Antibody Fv variants against a Brumimicrobium salinarum sorting-domain protein

The target was the secretion system C-terminal sorting domain-containing protein of Brumimicrobium salinarum.

Target sequence: MYPNPTNGNVAVNISLNEEVNGQLYITDMNGRVLKTAFDNQILRAGDSRHQLATESLSKGIYLVHLIVGGERHVKRLVKQ

Starting Fv, numbered sequentially along each chain: VH: QVQLQQSGPELVRPGASVKMSCKASGYTFTSYLMHWVKQRPGQALEWIGMIIPDDVEATLNQKFRGKATLNVDKSSNTAYMQLSSLTSEDSAVYYCARERYGLDYWGQGTTLTVSS VL: DIQMTQSPASLSASVGETVTITCRASENILKLLTWYQQKQGKSPQLLVYNANKLREGVPSRFSGSGSGTQFSLKINSLQPEDFGGYFCQHSRRLPFTFGGGTKLEVK

In silico complex, binder last:
């Protein structure tokens, strides 16, 4: 996930061995969903890069959730 | 082999605080989320919250804000949960559980009894 | 919060029977639904994730199905070790709520 901290768009790189359904979204620290990049998208095998727009987010700490094939990945995002 | 070893049972008085532990082994502790779950007899299981061990960032079920505090010690591969201002409603079995594909590994549970 | 309604609350069956347990979500949860088994006095064990994916090592007599708001766990040809508690959990959005559980008892 790059850049982090960010003041704009954030790129999420995804590398997959097989085609899966995926979700990618941002929450606040309380779990409220603030942005959804995709919610039920078929992701192809191989490498892909996905953009998250963060311009509308106020300064602070957020959580980025990536779910691929039922596997959850969560990372802290710092908005400046 | 993945193992989550929780601390032993606790008997405490109302109004006190308790801190319980969950020691992980057999996997890279910082690569997976750690969840906490409350189980009382006759009630549905309750999700308390989760922590990102690498970032040491937690998010809680709103019902447990002000009640539970989650933390980790990366050097000992251990997750902690503190429960404060204890009441009889807090008497339960508490589990830690790792998430990869759902909650795929659970600790053995810590029994908390709050008794006057 | 997304509510999970599980049925039946209890179920009696004999070894060799086929049973089905259901969970209904109050909102669309896609396939973000996990099934757990819990024997009395033990920790839960994951059976099925992502609605229909069987965890490695779980017997093939277990199967999950469904998407959206309606989900089922089917156990074909019950074995003595299958009796116990079963419950679902969604992971659509926080909080990740559980179903009320099903107690599967020997008839």
């Amino acid at each position: 996930m790059y850049p982090n901290p960010t003041n704009g768009n954030v790129a999420v790189n995804i590398s997959l061995n097989e085609e899966v359904n995926g979700q990618l979204y941002i929450t606040d620290m309380n779990g409220r969903v603030l942005k959804t990049a995709f919610d039920n998208q078929i992701l192809r095998a191989g490498d892909s890069r996905h953009q998250l727009a963060t311009e509308s987010l106020s300064k602070g700490i957020y959580l980025v959730h990536l779910i691929v094939g039922g596997e959850r990945h969560v990372k802290r995002l710092v908005k400046q | 082999q993945v193992q989550l070893q929780q601390s032993g049972p606790e008997l405490v008085r109302p109004g006190a605080s308790v801190k319980m532990s969950c020691k992980a082994s057999g996997y890279t502790f910082t690569s997976y989320l750690m969840h906490w779950v409350k189980q009382r007899p006759g009630q549905a299981l309750e999700w308390i919250g989760m922590i990102i061990p690498d970032d040491v960032e937690a998010t809680l079920n709103q019902k447990f804000r002000g009640k539970a505090t989650l933390n980790v010690d990366k050097s000992s591969n251990t997750a902690y949960m503190q429960l404060s201002s204890l009441t009889s409603e807090d008497s339960a079995v508490y589990y830690c559980a790792r998430e990869r594909y759902g909650l795929d590994y659970w600790g053995q549970g810590t029994t908390l009894t709050v008794s006057s | 919060d997304i509510q999970m309604t599980q049925s039946p609350a209890s179920l009696s069956a004999s070894v060799g029977e086929t049973v089905t347990i259901t969970c209904r979500a109050s909102e669309n949860i896609l396939k973000l639904l996990t099934w757990y088994q819990q024997k009395q006095g033990k920790s839960p064990q994951l059976l099925v994730y992502n609605a229909n994916k069987l965890r490695e090592g779980v017997p093939s007599r277990f199967s999950g199905s469904g998407s959206g708001t309606q989900f089922s766990l089917k156990i074909n040809s019950l074995q003595p070790e299958d009796f116990g508690g079963y419950f679902c959990q969604h992971s659509r959005r926080l909080p990740f709520t559980f179903g009320g559980g099903t107690k599967l008892e020997v008839k």

All structures and effects on binding were computed, and none were measured by experiment.

The first variant combined heavy-chain D55E and T59F. D55 had formed a salt bridge with target K75 and a hydrogen bond to the R76 backbone, while T59 had hydrogen-bonded to the target M29 backbone and touched L63. Applied to the starting sequence, the pair was predicted to strongly disfavor binding. No reliable pose emerged. A longer acid or a bulky ring without a hydroxyl may have fitted poorly, but the effects could not be separated.

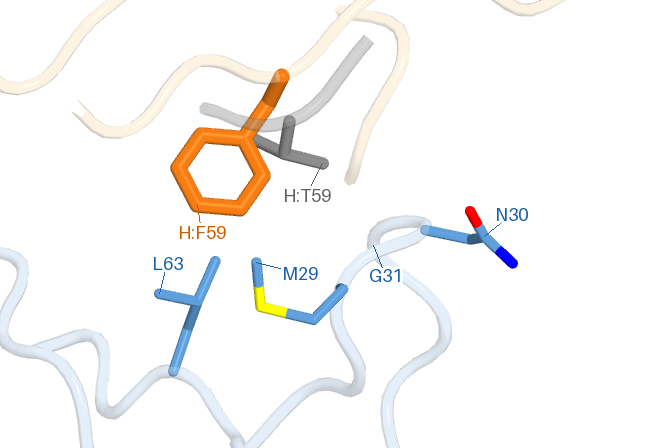
Heavy-chain T59F near target M29, N30, G31 and L63, with the old side chain gray, the new one orange and target residues blue. Here and below, any dashes link polar atoms that lie close in one sampled model; the text follows the consensus of the predictions, so the two can differ.

Heavy-chain D55Y was paired with light-chain L30A, replacing the aspartate beside target K75 and R76 and a leucine that lay against target Q23 and N40. Our calculations indicated that the pair favored complex formation, and it became the parent sequence. Y55 rested on K75 and R76, while A30 kept only N40. Although heavy-chain positions 54 and 55 both lost their salt bridges to K75, a ring lying along the long basic side chains may have compensated. Neither change was tested alone.

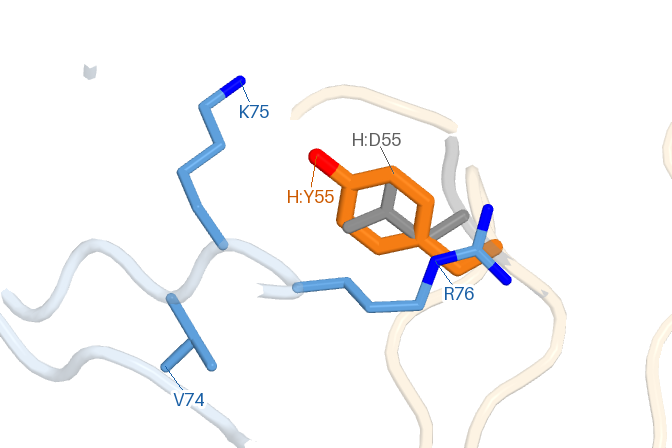
Heavy-chain D55Y beside target V74, K75 and R76.

Heavy-chain Y55D and R100H replaced that tyrosine and an arginine that had formed a salt bridge with target E71. In silico, the pair lowered affinity sharply. D55 regained its hydrogen bond to the R76 backbone but not the K75 salt bridge, and H100 made a hydrogen bond to E71. Losing the ring, the charge pair or both probably accounted for the drop.

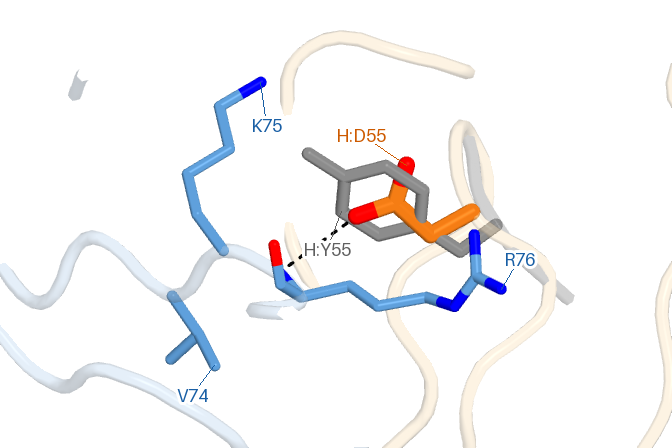
Heavy-chain Y55D beside target V74, K75 and R76.

Heavy-chain R100Q came with light-chain Y49R. R100 had paired with target E71, whereas Y49, in the framework, had only grazed target G69. Against the parent sequence, this variant lost heavily on predicted affinity. Q100 hardly reached E71 or R72, and R49 remained marginal. The weakened hold on E71 was the likelier cause, though Y49R could have contributed.

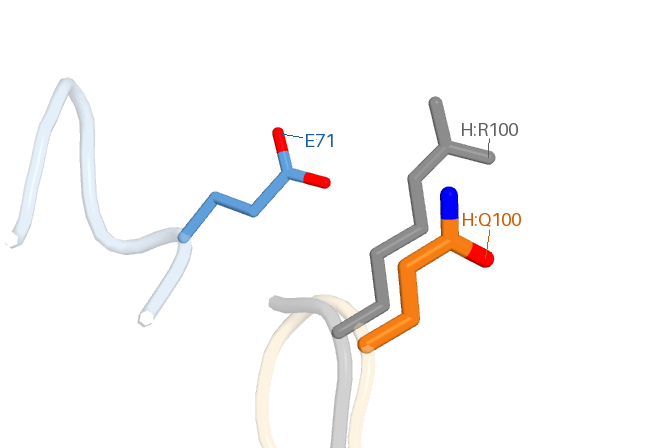
Heavy-chain R100Q beside target E71.

Heavy-chain Y55L, on its own, replaced the ring lying on target K75 and R76. The variant's modelled binding fell far short of the parent sequence, and the complex could not be placed with confidence. Hydrophobicity alone was apparently not enough here. The flat aromatic face of tyrosine, or its hydroxyl, may suit these basic residues better than a branched aliphatic group does.

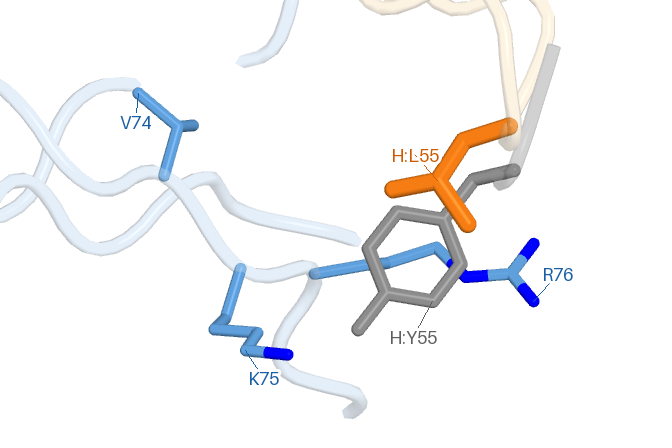
Heavy-chain Y55L beside target V74, K75 and R76.

Heavy-chain Y101F removed a hydroxyl from a residue that had both touched and hydrogen-bonded to target E71. Relative to the parent sequence, predicted affinity was neither raised nor lowered, and the change was not kept. F101 still lay against E71, suggesting that the hydrogen bond added little while heavy-chain R100 also engaged that glutamate.

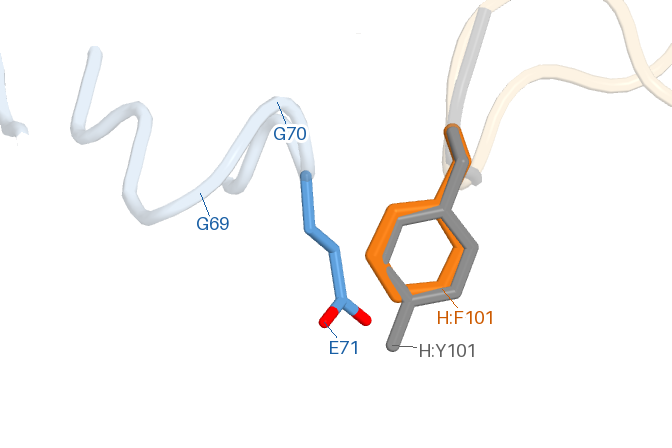
Heavy-chain Y101F near target G69, G70 and E71.

Heavy-chain L33F enlarged a CDR-H1 residue that had sat against target R72 and V74. Applied to the parent sequence, it strongly disfavored binding in the model. No dependable pose was found, so crowding by the rigid ring was a plausible but unconfirmed explanation.

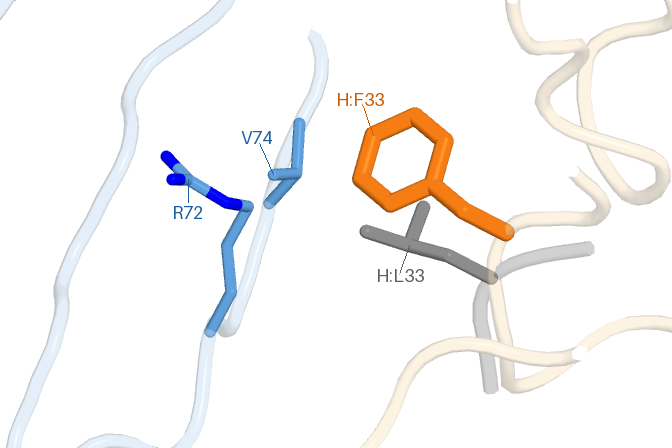
Heavy-chain L33F beside target R72 and V74.

Heavy-chain E99D and R100T altered neighboring CDR-H3 residues that had formed salt bridges with target R72 and E71, respectively. Our calculations indicated that the pair greatly disfavored complex formation. Both new side chains only brushed the target. Aspartate kept its charge but seemed too short to reach R72, and threonine offered neither length nor charge.

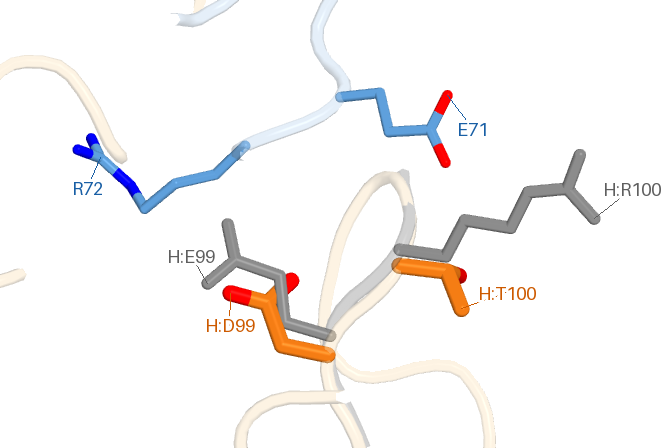
Heavy-chain E99D and R100T beside target E71 and R72.

Heavy-chain Y55D was next combined with R100S, replacing the ring on target K75 and R76 and the partner of target E71. In silico, affinity dropped steeply, and the structure was too uncertain to yield contacts. The result fitted the earlier losses at these positions without showing which mattered more.

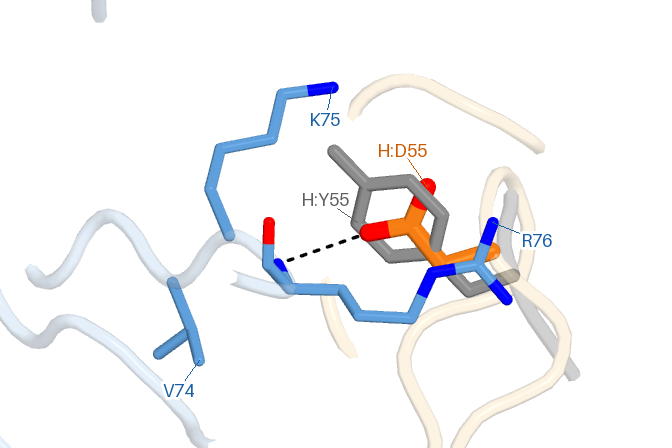
Heavy-chain Y55D near target V74, K75 and R76.

Light-chain R93Y changed a CDR-L3 arginine that had scarcely touched target Y25 and V33. Against the parent sequence, the variant won on predicted affinity and was carried forward. Y93 settled against both residues. As this was the only change, the gain belonged to it, probably because a ring covers an aromatic and aliphatic patch better than a flexible, charged side chain does.

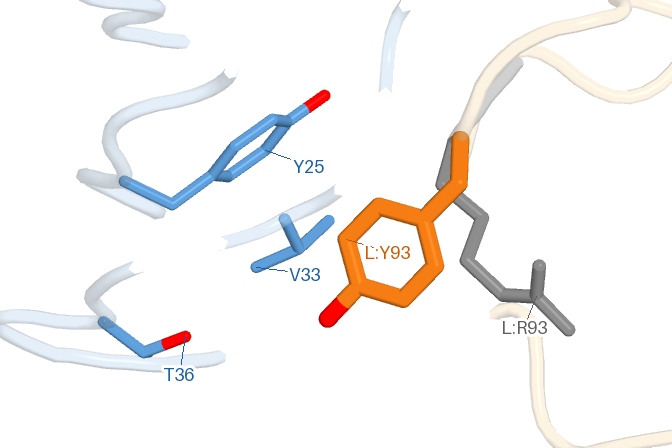
Light-chain R93Y near target Y25, V33 and T36.

Heavy-chain I52R and Y55V replaced CDR-H2 residues that had rested on target V74 and on target K75 and R76, respectively. The variant's computed binding badly underperformed the parent sequence, with no trustworthy pose. Arginine would have brought positive charge to a valine contact close to basic residues, and valine, like leucine before it, lacked the ring at 55. Either could have been responsible.

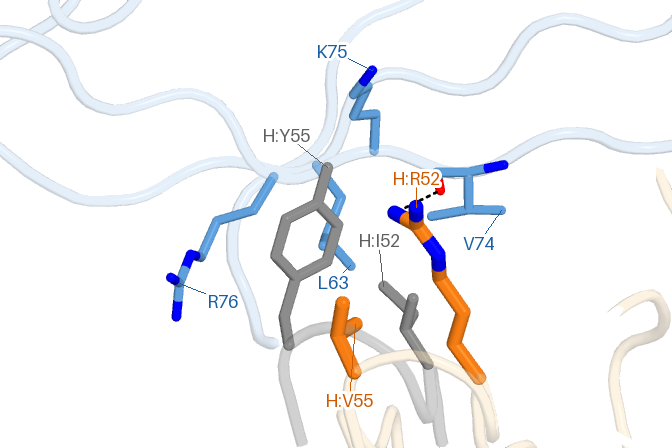
Heavy-chain I52R and Y55V near target L63, V74, K75 and R76.

Heavy-chain E57L was paired with light-chain A30N. E57 had touched target M29 and formed a salt bridge with R76, while A30 had touched target N40. Relative to the parent sequence, predicted affinity was raised, and both changes were kept. L57 stayed against M29 and R76 without the salt bridge, and light-chain N30 added hydrogen bonds to target Q23 and D39. A nonpolar neighbor for methionine and an amide for a polar patch were both plausible sources of the gain.

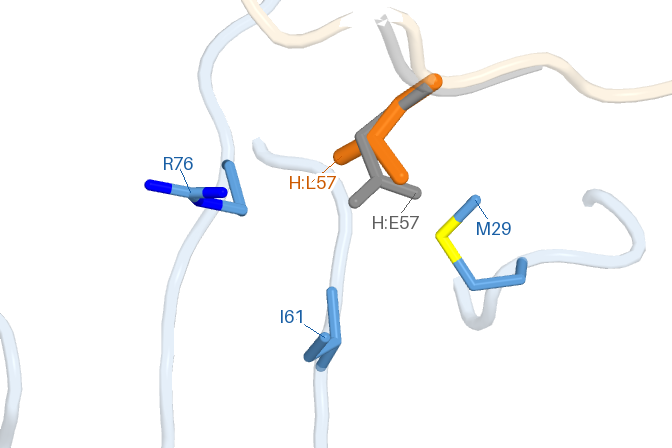
Heavy-chain E57L near target M29, I61 and R76.

Heavy-chain T59S came with light-chain K31P. T59 had bonded to the target M29 backbone and touched L63, whereas K31 had no consistent target contact. Applied to the parent sequence, the pair was predicted to be binding-neutral and was not adopted. S59 kept the hydrogen bond but lost L63. P31 met target N21 and N40, and light-chain L32 reached target I67, but light-chain N30 lost its contacts. These gains and losses may have cancelled.

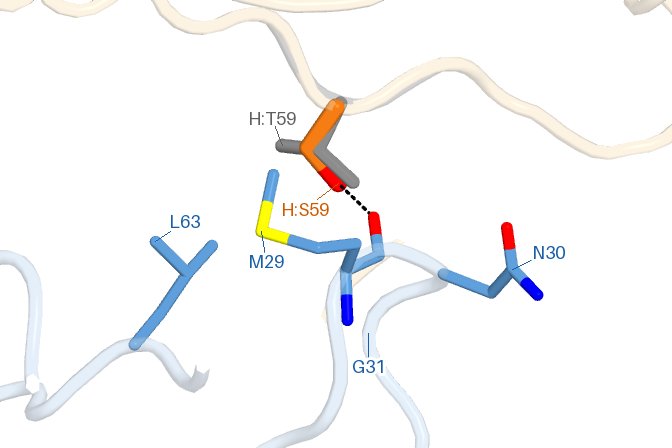
Heavy-chain T59S near target M29, N30, G31 and L63.

Light-chain K31P was then combined with light-chain L94F, changing the unengaged lysine and a leucine that had lain on target G31. Our calculations indicated that the pair was neutral toward complex formation, so the parent sequence stood. F94 contacted target H65 and R72 instead, and P31 touched N40 while light-chain N30 again disengaged. The contacts seemed to be rearranged without net benefit.

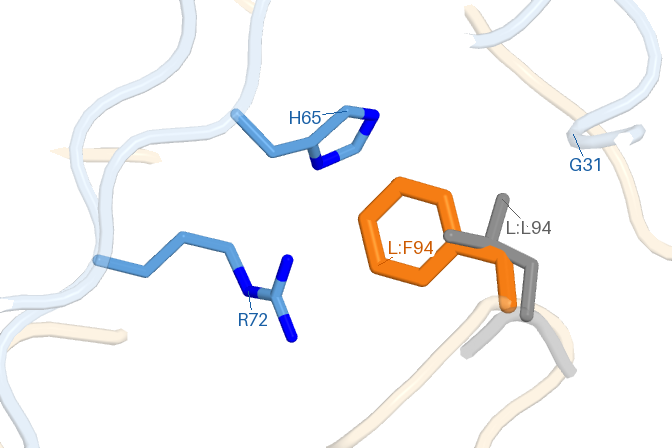
Light-chain L94F near target G31, H65 and R72.

Heavy-chain T59S was also tested alone, trimming the threonine that met target M29 and L63. In silico, it left affinity essentially unaltered and was not kept. Serine preserved the backbone hydrogen bond while giving up L63, which implied that the methyl group contributed little.

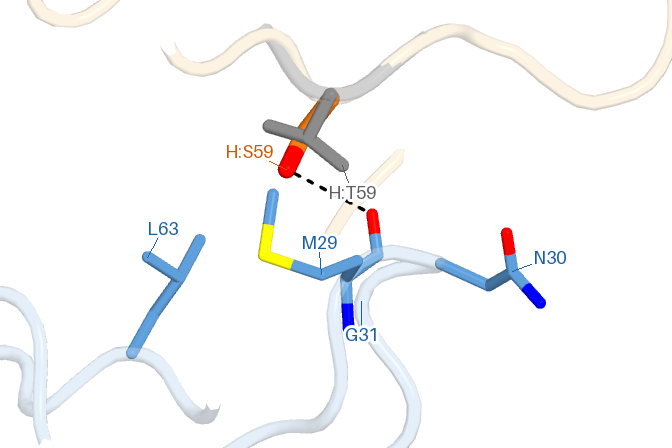
Heavy-chain T59S near target M29, N30, G31 and L63.

Heavy-chain R100H was paired with light-chain S91D. R100 had formed the salt bridge with target E71, and S91 had bonded to target R72 through its own backbone. Against the parent sequence, the variant tied on predicted affinity and was set aside. H100 touched and hydrogen-bonded to E71, and D91 kept the backbone bond. Arginine was thus not indispensable at 100, which hinted that Y55D drove the earlier loss with R100H, although the background differed and D91 may have compensated.

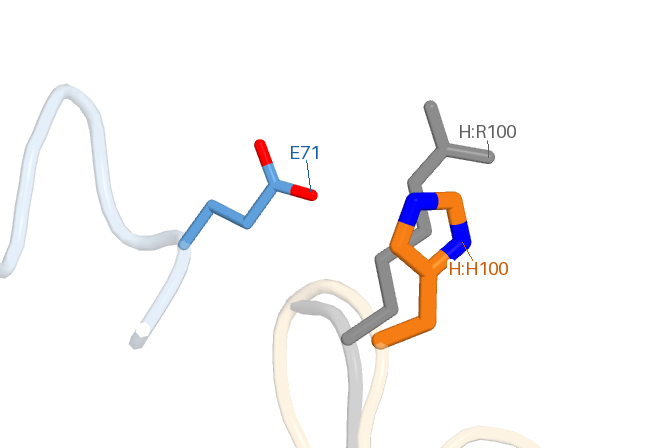
Heavy-chain R100H beside target E71.

Light-chain K31P, by itself, replaced the lysine that had no stable hold on the target. The variant's modelled binding paralleled the parent sequence, which was retained. P31 touched target N40 and light-chain N50 gained a hydrogen bond to target N21, while light-chain N30 lost Q23, D39 and N40. Proline was therefore enough to cause this trade, perhaps by reshaping CDR-L1.

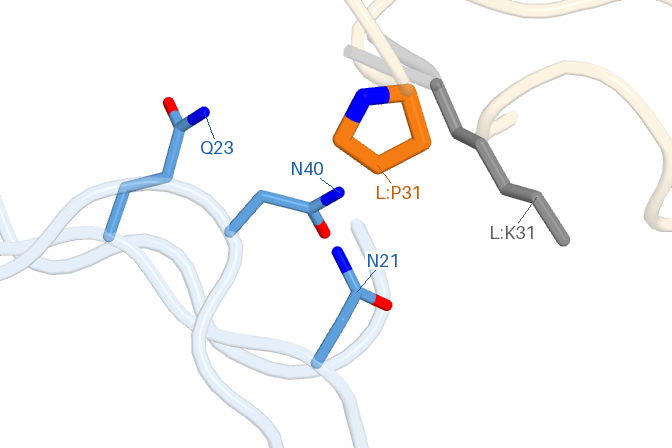
Light-chain K31P near target N21, Q23 and N40.

Heavy-chain L33W and light-chain N30W replaced the leucine on target R72 and V74 and the asparagine bonded to target Q23 and D39. Relative to the parent sequence, predicted affinity was greatly lowered. W33 extended to target H73, and W30 lay on D39 and N40 and bonded to the D39 backbone, but lost Q23. The contacts did not clearly explain so large a drop, though the L33F result suggested that bulk at 33 was poorly tolerated.

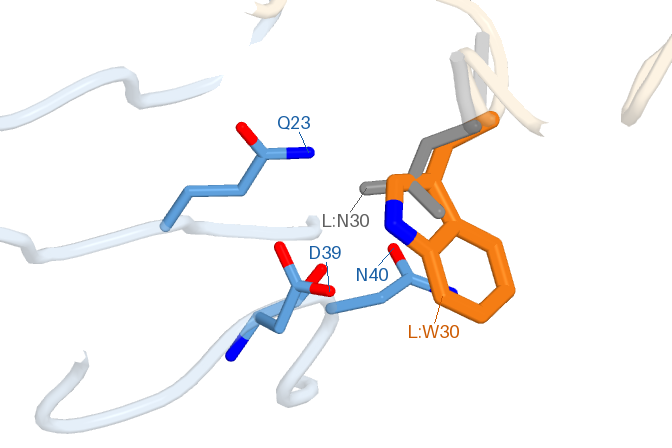
Light-chain N30W near target Q23, D39 and N40.

The best design differed from the start by heavy-chain D55Y and E57L and light-chain L30N and R93Y. It had a confidently modelled interface and was predicted to bind far better than the starting Fv.

Final sequence: VH: QVQLQQSGPELVRPGASVKMSCKASGYTFTSYLMHWVKQRPGQALEWIGMIIPDYVLATLNQKFRGKATLNVDKSSNTAYMQLSSLTSEDSAVYYCARERYGLDYWGQGTTLTVSS VL: DIQMTQSPASLSASVGETVTITCRASENINKLLTWYQQKQGKSPQLLVYNANKLREGVPSRFSGSGSGTQFSLKINSLQPEDFGGYFCQHSRYLPFTFGGGTKLEVK

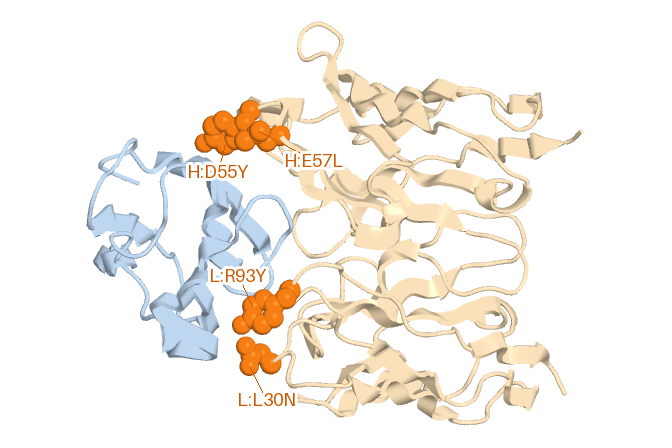
The final complex, with the target pale blue, the binder pale orange and side chains that differ from the start as orange spheres.

Overall, the predictions favored a binder built around the target strand from E71 to R76. Heavy-chain E99 and R100 supplied long, oppositely charged partners for target R72 and E71, heavy-chain L33 and I52 gave aliphatic cover to V74, and heavy-chain Y55 laid a ring on K75 and R76. The clearest single gain was light-chain Y93 on target Y25 and V33. Leucine at heavy-chain 57 and asparagine at light-chain 30 were favored as a pair. A small hydroxyl-bearing residue suited heavy-chain 59, and either tyrosine or phenylalanine served at heavy-chain 101.

The predictions argued against large rings at heavy-chain 33, aliphatic residues at heavy-chain 55, and, on the evidence of paired changes only, residues at heavy-chain 99 and 100 that failed to engage R72 and E71. Salt bridges to target K75 and R76 appeared dispensable, and contacts gained at the expense of others around CDR-L1 brought no predicted benefit.